The target was an acyl-CoA dehydrogenase from Actinomycetes.

Target sequence: MVSMPRSARLAAWASAWLNGSGSLDDVLTRVCGDDEPHDVVDVPGTDGTVSLVAALPALRDAGVSSFRVVLPAPGDPTGLGGPADLNADAVDAGETVLAVGAGDTAYALVPDIQAFGPPGDQGHFVTWRCREAIRPPAGPSLSEAEQELSSNLREAGSALAKLDVAAWRPEVATLLEEVRSSRVAEPLPRGFPARAQLVAARSIRLMAVADFALTDDGGAVSASAAESRRALLTPLERAARHALVAACNALEE

Starting nanobody, numbered sequentially: QVQLQESGGGLVQAGGSLRLSCTYSGQILEVLAMGWFRQAPGKERETVATIRGVGGSTQYADAVKGRFTISRDNAKDTVYLEMNSLKPEDTAVYYCASLVRLSSRETTQNWGQGTQVTVSS

Here is the predicted structure of the unmutated complex.
């Protein structure tokens, strides 16, 4: 089961805490999930390693008034502001939280996620590394991101119907249709708009479908068919990441 | 390179005790976690106990809670597993593993060769 990225959970629940609609206990529970308790390092106003429940108030005391998620990928640094070495680390992690305030106040929380244990029985250890950041430009609105996601889903559905790769693909086509037909969960904190909840739920499922489809060797799939699949699914996956980001950042407005 | 060496395994009667030791060495910036794992014949390797590098918090599999204790001696670069009230179902090869940071950007998981524990009834 693919879950919401840890940075998306942190940005959403920290935002809910910051605006009074959620608690620090909710942050700890919902962000860590099944992980070992998360550590945070280099938070301004703290020494050494602290918990999330200590880190968030310290960041607020340092002038942070908003939490955002960024889900970057190679060739897609959308949402990052710099500096370049921080951006590279965030791309390598595939995610980061930005904690921003008035003026030039900006920090990044880049997760170092490590699996520990044997295959099938792994625990996950997360250390959030706090670093000064450059405030990025505003991203697309929830409405813009939802429109882009819907457009890419229609294009992918149409293109898949035209490709002669259906022998191994009925699972993917079925999963894509289930995303469109909506079975709504509420993956975000209670204080988020209903539209953000719907977009987040759809985006999470679609990212899971894309991940499944892109990591499947396909058996008898030719190099040409695999390349066509990648060209089709990569824009859809990107649109889903951007839509999830917009949904998680919806309280920032 | 990080190297792990287990010792202390052997044959013991049910109800008995053993102490396993795991000494780690190498160029290590930070120990994030250490653990003991076990694999019985024909079964998947499973977690027995873990201990965090920071704070020293411990976790145990339900099957060993109250009987086994993991601990760490930083001066000797050693992690221990005290095994009491041993049962025949504890029979397995026991592996030590580490999760360590080698540099600011490199983290690695390393495994020992294993030590046999056999509990006879």
């Amino acid at each position: 089961m693919v879950s919401m990225p840890r940075s998306a959970r942190l940005a959403a629940w920290a935002s809910a805490w910051l605006n009074g609609s959620g608690s620090l206990d909710d942050v700890l529970t919902r962000v860590c999930g099944d992980d070992e308790p998360h550590d945070v390092v280099d938070v301004p106003g703290t020494d050494g390693t602290v918990s999330l429940v200590a880190a968030l108030p310290a960041l607020r005391d340092a002038g942070v008034s908003s939490f955002r998620v960024v889900l970057p990928a190679p060739g897609d640094p959308t949402g990052l502001g710099g500096p370049a070495d921080l951006n590279a680390d965030a791309v390598d992690a595939g995610e980061t939280v930005l904690a921003v305030g008035a003026g030039d106040t900006a920090y990044a929380l880049v997760p170092d996620i490590q699996a520990f244990g044997p295959p099938g029985d792994q625990g996950h250890f997360v250390t959030w590394r706090c670093r000064e950041a450059i405030r990025p430009p505003a991203g697309p609105s929830l409405s813009e991101a939802e429109q882009e996601l819907s457009s890419n889903l229609r294009e992918a559905g149409s293109a898949l119907a035209k490709l002669d790769v259906a022998a191994w693909r009925p699972e993917v086509a079925t999963l894509l249709e289930e995303v469109r037909s909506s079975r709504v969960a509420e993956p975000l904190p209670r204080g988020f708009p209903a539209r953000a909840q719907l977009v987040a739920a759809r985006s999470i499922r679609l990212m899971a479908v894309a991940d499944f489809a892109l990591t499947d060797d396909g058996g008898a799939v030719s190099a040409s068919a695999a390349e066509s699949r990648r060209a089709l699914l990569t824009p859809l996956e990107r649109a889903a990441r951007h839509a999830l980001v917009a949904a998680c950042n919806a309280l920032e407005e | 390179q990080v190297q792990l060496q287990e010792s202390g395994g052997g044959l013991v009667q049910a109800g008995g005790s053993l102490r396993l030791s795991c000494t780690y060495s190498g160029q290590i910036l930070e120990v994030l976690a250490m653990g003991w794992f076990r694999q019985a014949p024909g079964k998947e390797r499973e977690t027995v106990a873990t201990i965090r590098g920071v704070g020293g918090s411990t976790q145990y599999a339900d099957a060993v809670k109250g009987r086994f204790t993991i601990s760490r001696d930083n001066a000797k670069d050693t992690v221990y597993l005290e095994m009491n009230s041993l049962k025949p179902e504890d029979t397995a090869v026991y592996y030590c593993a580490s999760l360590v940071r080698l540099s600011s950007r490199e983290t690695t998981q390393n495994w020992g060769q294993g030590t046999q524990v056999t509990v006879s009834s």

Every structure and every effect on binding described here was computed, not measured.

The first step made two swaps in the nanobody, G35N in CDR1 and L99M in CDR3. G35 only grazed the target's F116, while L99 lay against the target's Q114, F116 and F125. The pair was computed to be strongly unfavorable. No reliable bound structure emerged, so there were no new contacts to inspect. A side chain at position 35 may have crowded F116, or methionine may have fitted the aromatic patch less well than leucine. The starting design remained the incumbent.

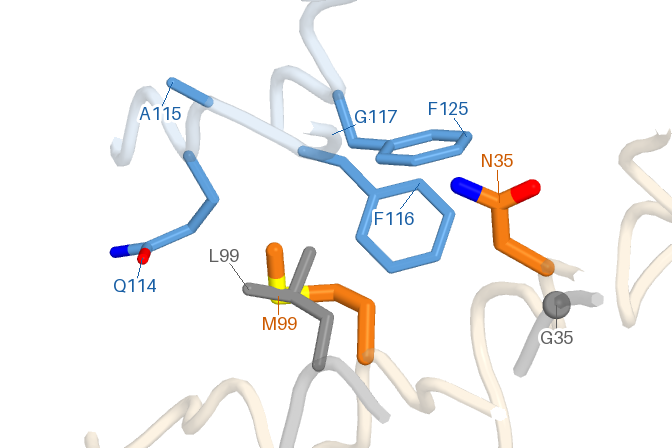
G35N and L99M near the target's Q114, F116 and F125, with old side chains gray, new ones orange and target residues blue. These views use one predicted model apiece and draw its polar contacts as dashes; the discussion ignores those that don't recur across predictions.

The next step combined G35F with R52M in CDR2. Whereas G35 hardly met the target, R52 formed a salt bridge to its D39, hydrogen-bonded to its P37 backbone and rested on its F125. This variant was a far poorer predicted binder and was dropped. Again the complex could not be modelled with confidence. Suspicion fell on position 35, common to both steps, though neither isolated it.

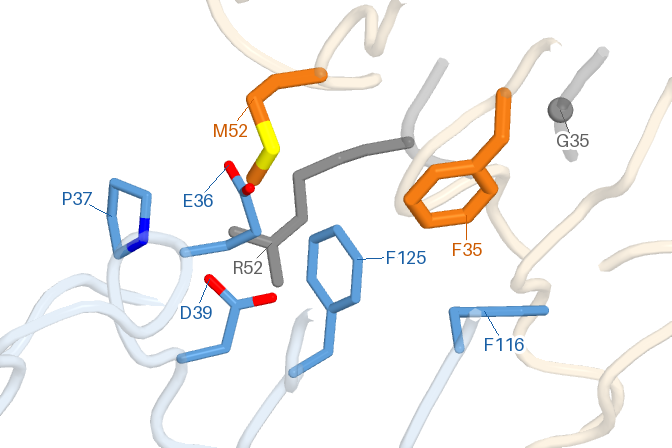
G35F and R52M beside the target's P37, D39, F116 and F125.

T107P changed a CDR3 threonine that leaned on the target's Q114. The swap was computed to be favorable, and the variant became the incumbent. Proline kept the Q114 contact, while the binder's E30 gained a salt bridge to the target's R129 and the binder's Q109 settled against the target's G117. Proline restricts the backbone, so it may have held CDR3 in a shape that seated the whole face better.

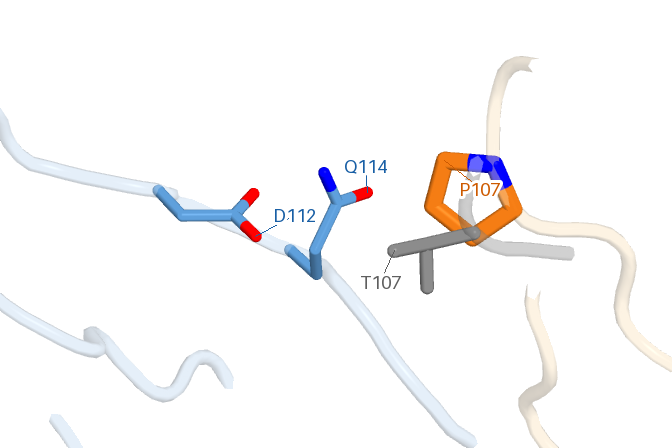
T107P with the target's D112 and Q114.

E30F then replaced the CDR1 glutamate that paired with the target's R129. The result was a much poorer predicted binder than the incumbent, and E30 stayed. Phenylalanine found no lasting contact with the target. An aromatic ring can stack on arginine, but here the swap apparently gave up a charge pair for nothing.

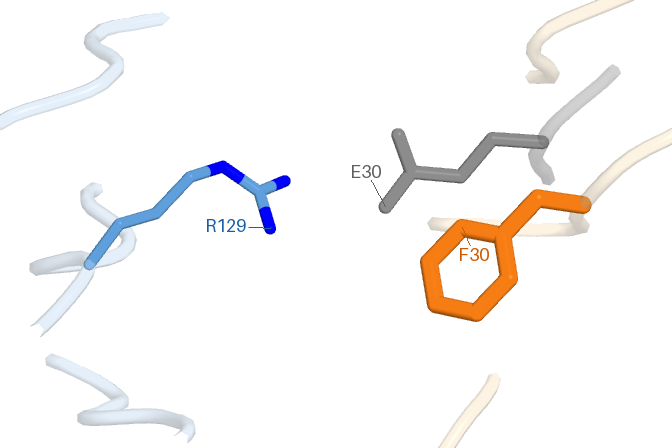
E30F and the target's R129.

In CDR3, R101H altered an arginine that formed a salt bridge with the target's D112 but also sat near the like charge of the target's R129. It was computed to be unfavorable and was not kept. Histidine, shorter and mostly neutral, only brushed D112. The salt bridge was probably worth more than any relief from repulsion.

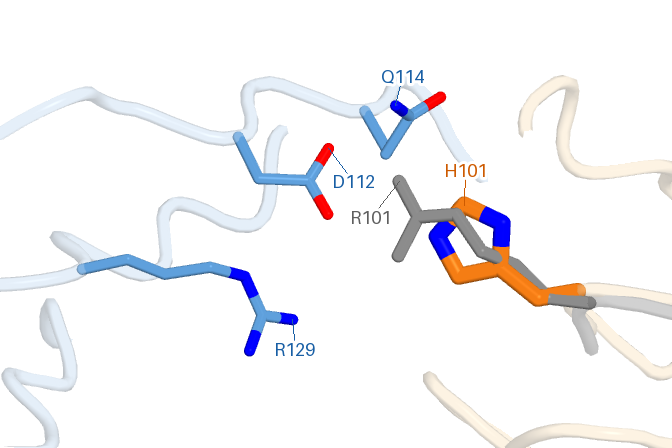
R101H among the target's D112, Q114 and R129.

R52G removed the side chain that reached the target's P37, D39 and F125. Predicted binding was essentially unchanged, so the incumbent stood. Glycine kept just a trace of contact with F125, but the binder's T50 gained a hydrogen bond to the target's E36, and the binder's V54 pressed against the target's T49 and made a backbone hydrogen bond with it. These gains along CDR2 may have offset the missing arginine.

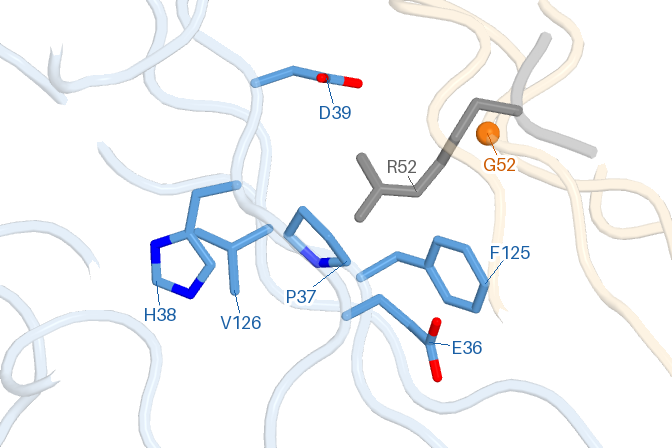
R52G facing the target's E36, P37, D39 and F125.

The following step paired L32V in CDR1 with R101V. L32 lightly touched the target's Q114 and R129, and R101 held its salt bridge to the target's D112. Together they gave a poorer predicted binder, which was set aside. V32 still skimmed Q114, V101 had no stable partner, and the bridge from the binder's E30 to R129 disappeared too. Losing both charge pairs was a plausible cause, although the two swaps could not be weighed separately.

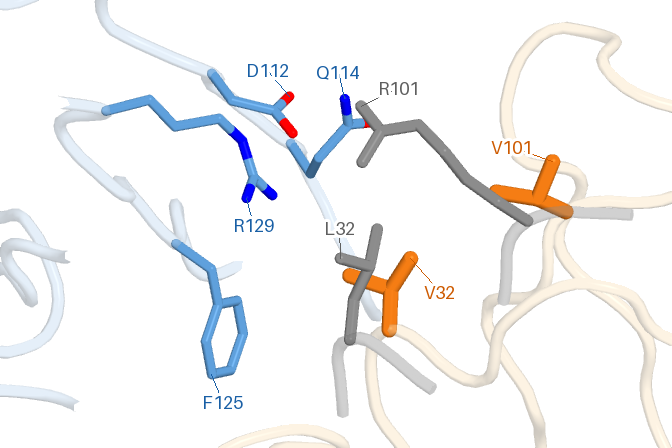
L32V and R101V near the target's D112, Q114 and R129.

R52M was then tried alone, again replacing the arginine that engaged the target's P37, D39 and F125. It was computed to be roughly neutral, and arginine was retained. Methionine lay against D39 and F125 without the polar bonds, suggesting that packing could stand in for them. This also pointed to G35F as the likelier culprit in the earlier pair, though that step had preceded T107P.

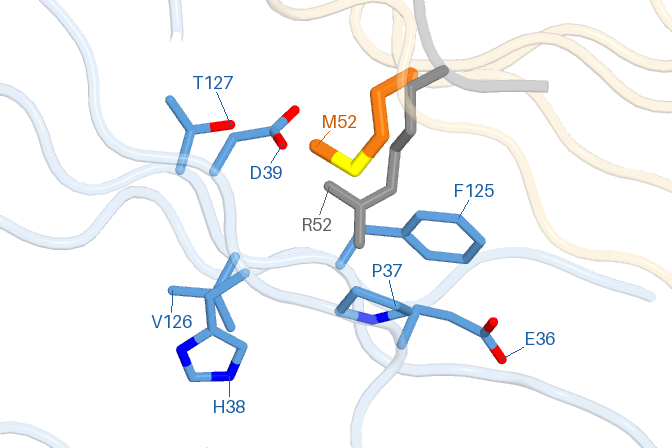
R52M beside the target's P37, D39 and F125.

M34L exchanged a CDR1 methionine that made only glancing contact with the target's F116. This variant was a better predicted binder and took over as the incumbent, carrying T107P with it. Leucine touched F116 just as lightly, so the contacts did not explain the gain. This position usually points into a nanobody's core, and the effect may have come through internal packing.

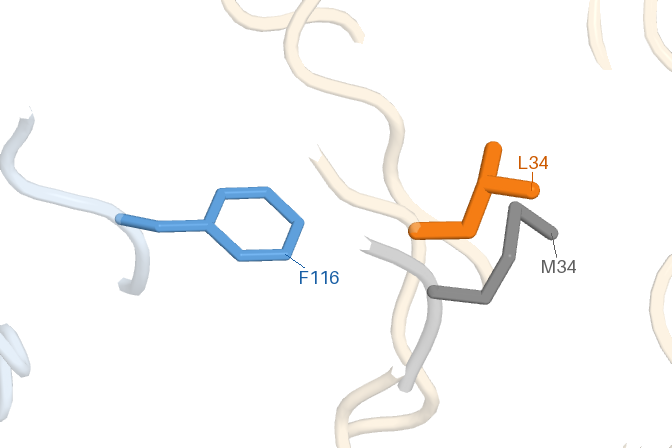
M34L with the target's F116.

R52L and L99F came together, replacing the arginine at the target's P37, D39 and F125 and the leucine over the target's Q114, F116 and F125. The combination was computed to be highly unfavorable and was discarded. It yielded no trustworthy pose. Since position 52 had tolerated glycine and methionine, the bulkier ring at 99 seemed the more probable cause, but it was not tested alone.

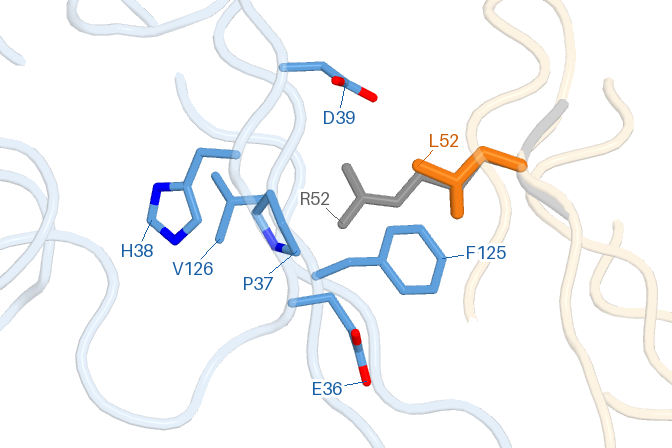
R52L near the target's P37, D39 and F125, with the variant laid onto the earlier design's pose.

L99D put aspartate in place of that same leucine, which covered the target's Q114, F116 and F125. A far poorer predicted binder resulted, leaving the incumbent in place. The nanobody could no longer be placed on the target with confidence. Burying a carboxylate against two phenylalanines would cost it its water and offer no countercharge, which likely accounted for the loss.

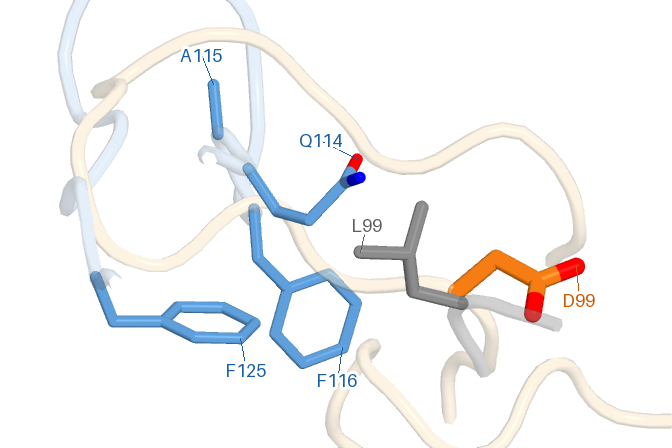
L99D by the target's Q114, F116 and F125, with the variant superimposed on the earlier design's pose.

Another step joined L34F to G55L in CDR2. Both old residues were marginal contacts, L34 with the target's F116 and G55 with its T49. The pair was computed to be favorable, and both swaps passed into the incumbent. F34 still only grazed F116, but L55 spread across the target's T49, V50 and S51. The binder's T50 hydrogen-bonded to the target's E36 and shifted from F116 to the target's F125, and the binder's R52 gained a hydrogen bond to the target's T127. Meanwhile, the binder's L32 and L99 eased off the target's Q114. The added leucine surface offered the simplest explanation, though F34 may have contributed to the rearrangement.

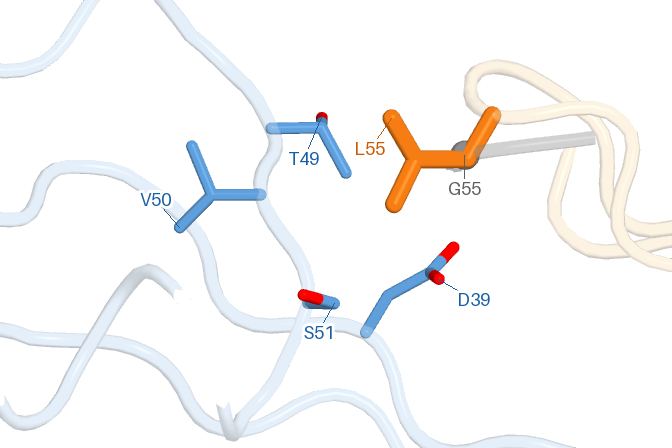
G55L against the target's T49, V50 and S51, with the old binder laid onto the new pose.

G35R changed only the glycine lying at the edge of the target's F116. It made a much poorer predicted binder, and glycine stayed. No convincing complex formed, as with the variants carrying asparagine or phenylalanine there. The same result from three such different chemistries suggested that there was simply too little room.

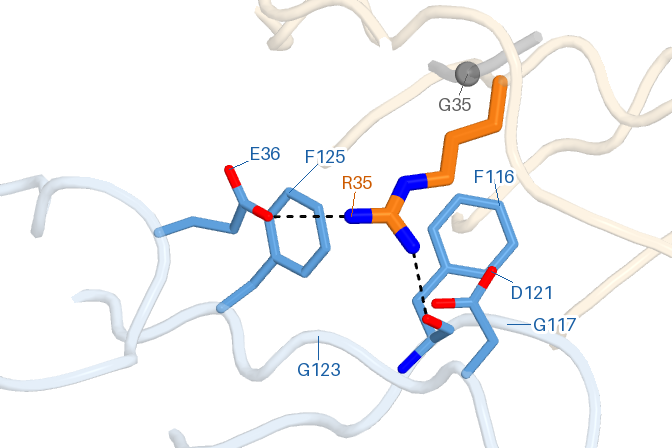
G35R among the target's E36, F116, D121 and F125.

R52E reversed the charge of an arginine that now bridged to the target's D39, rested on its F125, and hydrogen-bonded to its T127 and the backbone of its P37 and V126. The swap was computed to be strongly unfavorable and was rejected. Glutamate still touched F125 but brought a negative charge next to D39. The binder's T50 slid back to the target's F116, the binder's L32 regained the target's Q114, and the binder's L55 lost the target's S51. Because neutral replacements had been tolerated, repulsion was the likely problem, although the arginine also had more bonds to lose in this incumbent.

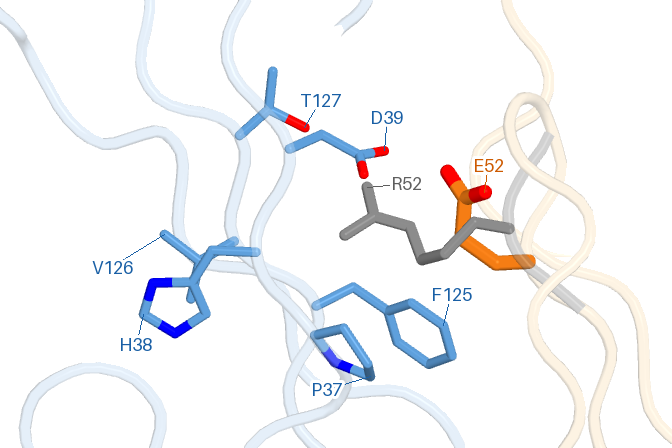
R52E facing the target's P37, D39, F125 and T127.

F34D and T50A were made together. F34 had slight contact with the target's F116, while the binder's T50 hydrogen-bonded to the target's E36 and lay on its F125. The variant was a far poorer predicted binder, so neither swap was kept. D34 still brushed F116, and A50 lost the hydrogen bond and scarcely reached F125. The binder's Q59 picked up a hydrogen bond to E36 and its Q109 met the target's G117, but its E30 lost the target's R129 and its R52 loosened from the target's D39 and V126. A charge at a probably buried position may have disturbed the loops, though the loss of threonine could also have mattered.

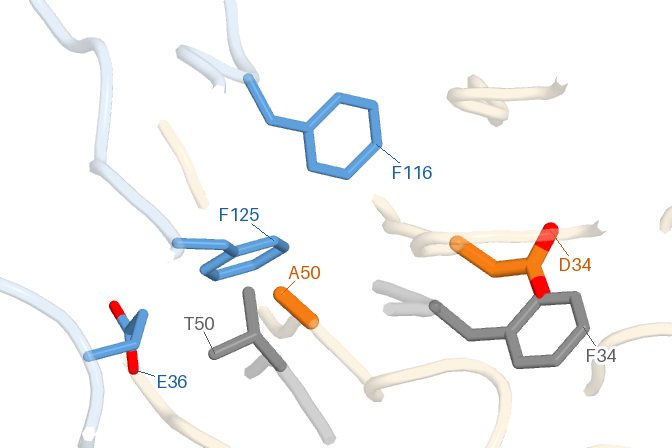
F34D and T50A near the target's E36, F116 and F125.

The best design overall carried M34F, G55L and T107P. It was a far better predicted binder than the start, with a confidently modelled interface.

Final sequence: QVQLQESGGGLVQAGGSLRLSCTYSGQILEVLAFGWFRQAPGKERETVATIRGVLGSTQYADAVKGRFTISRDNAKDTVYLEMNSLKPEDTAVYYCASLVRLSSREPTQNWGQGTQVTVSS

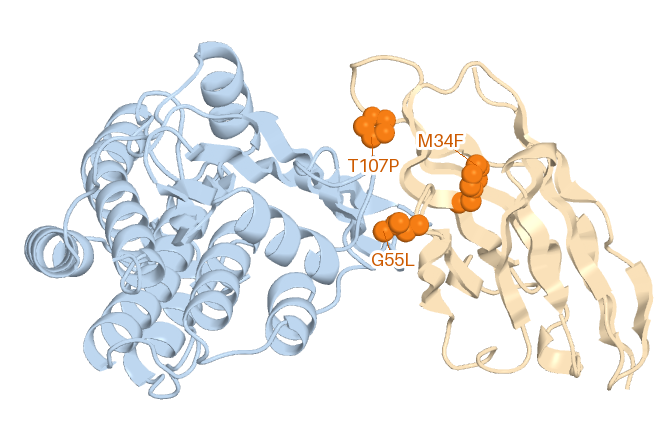
The whole final complex, with the target pale blue, the binder pale orange and the side chains that differ from the start as orange spheres.

The predictions favored a binder that covered the target's F116, G117, P118 and F125 with a largely nonpolar surface, supplied here by A33, F37, A97, L99 and W111, with glycine at 35 apparently leaving the necessary room. Around that center they favored complementary polar partners: binder E30 for target R129, binder R101 for target D112, and binder T47 and T50 for target D121 and E36. Binder position 52, opposite the target's D39, accepted arginine, methionine or glycine in the designs where they were compared. Proline was preferred at binder position 107, as was a hydrophobic residue at 34, either leucine or, in combination with leucine at 55, phenylalanine. The predictions argued against adding a side chain at 35, placing an acid at 52, 99 or probably 34, and giving up the salt bridges made by E30 and R101.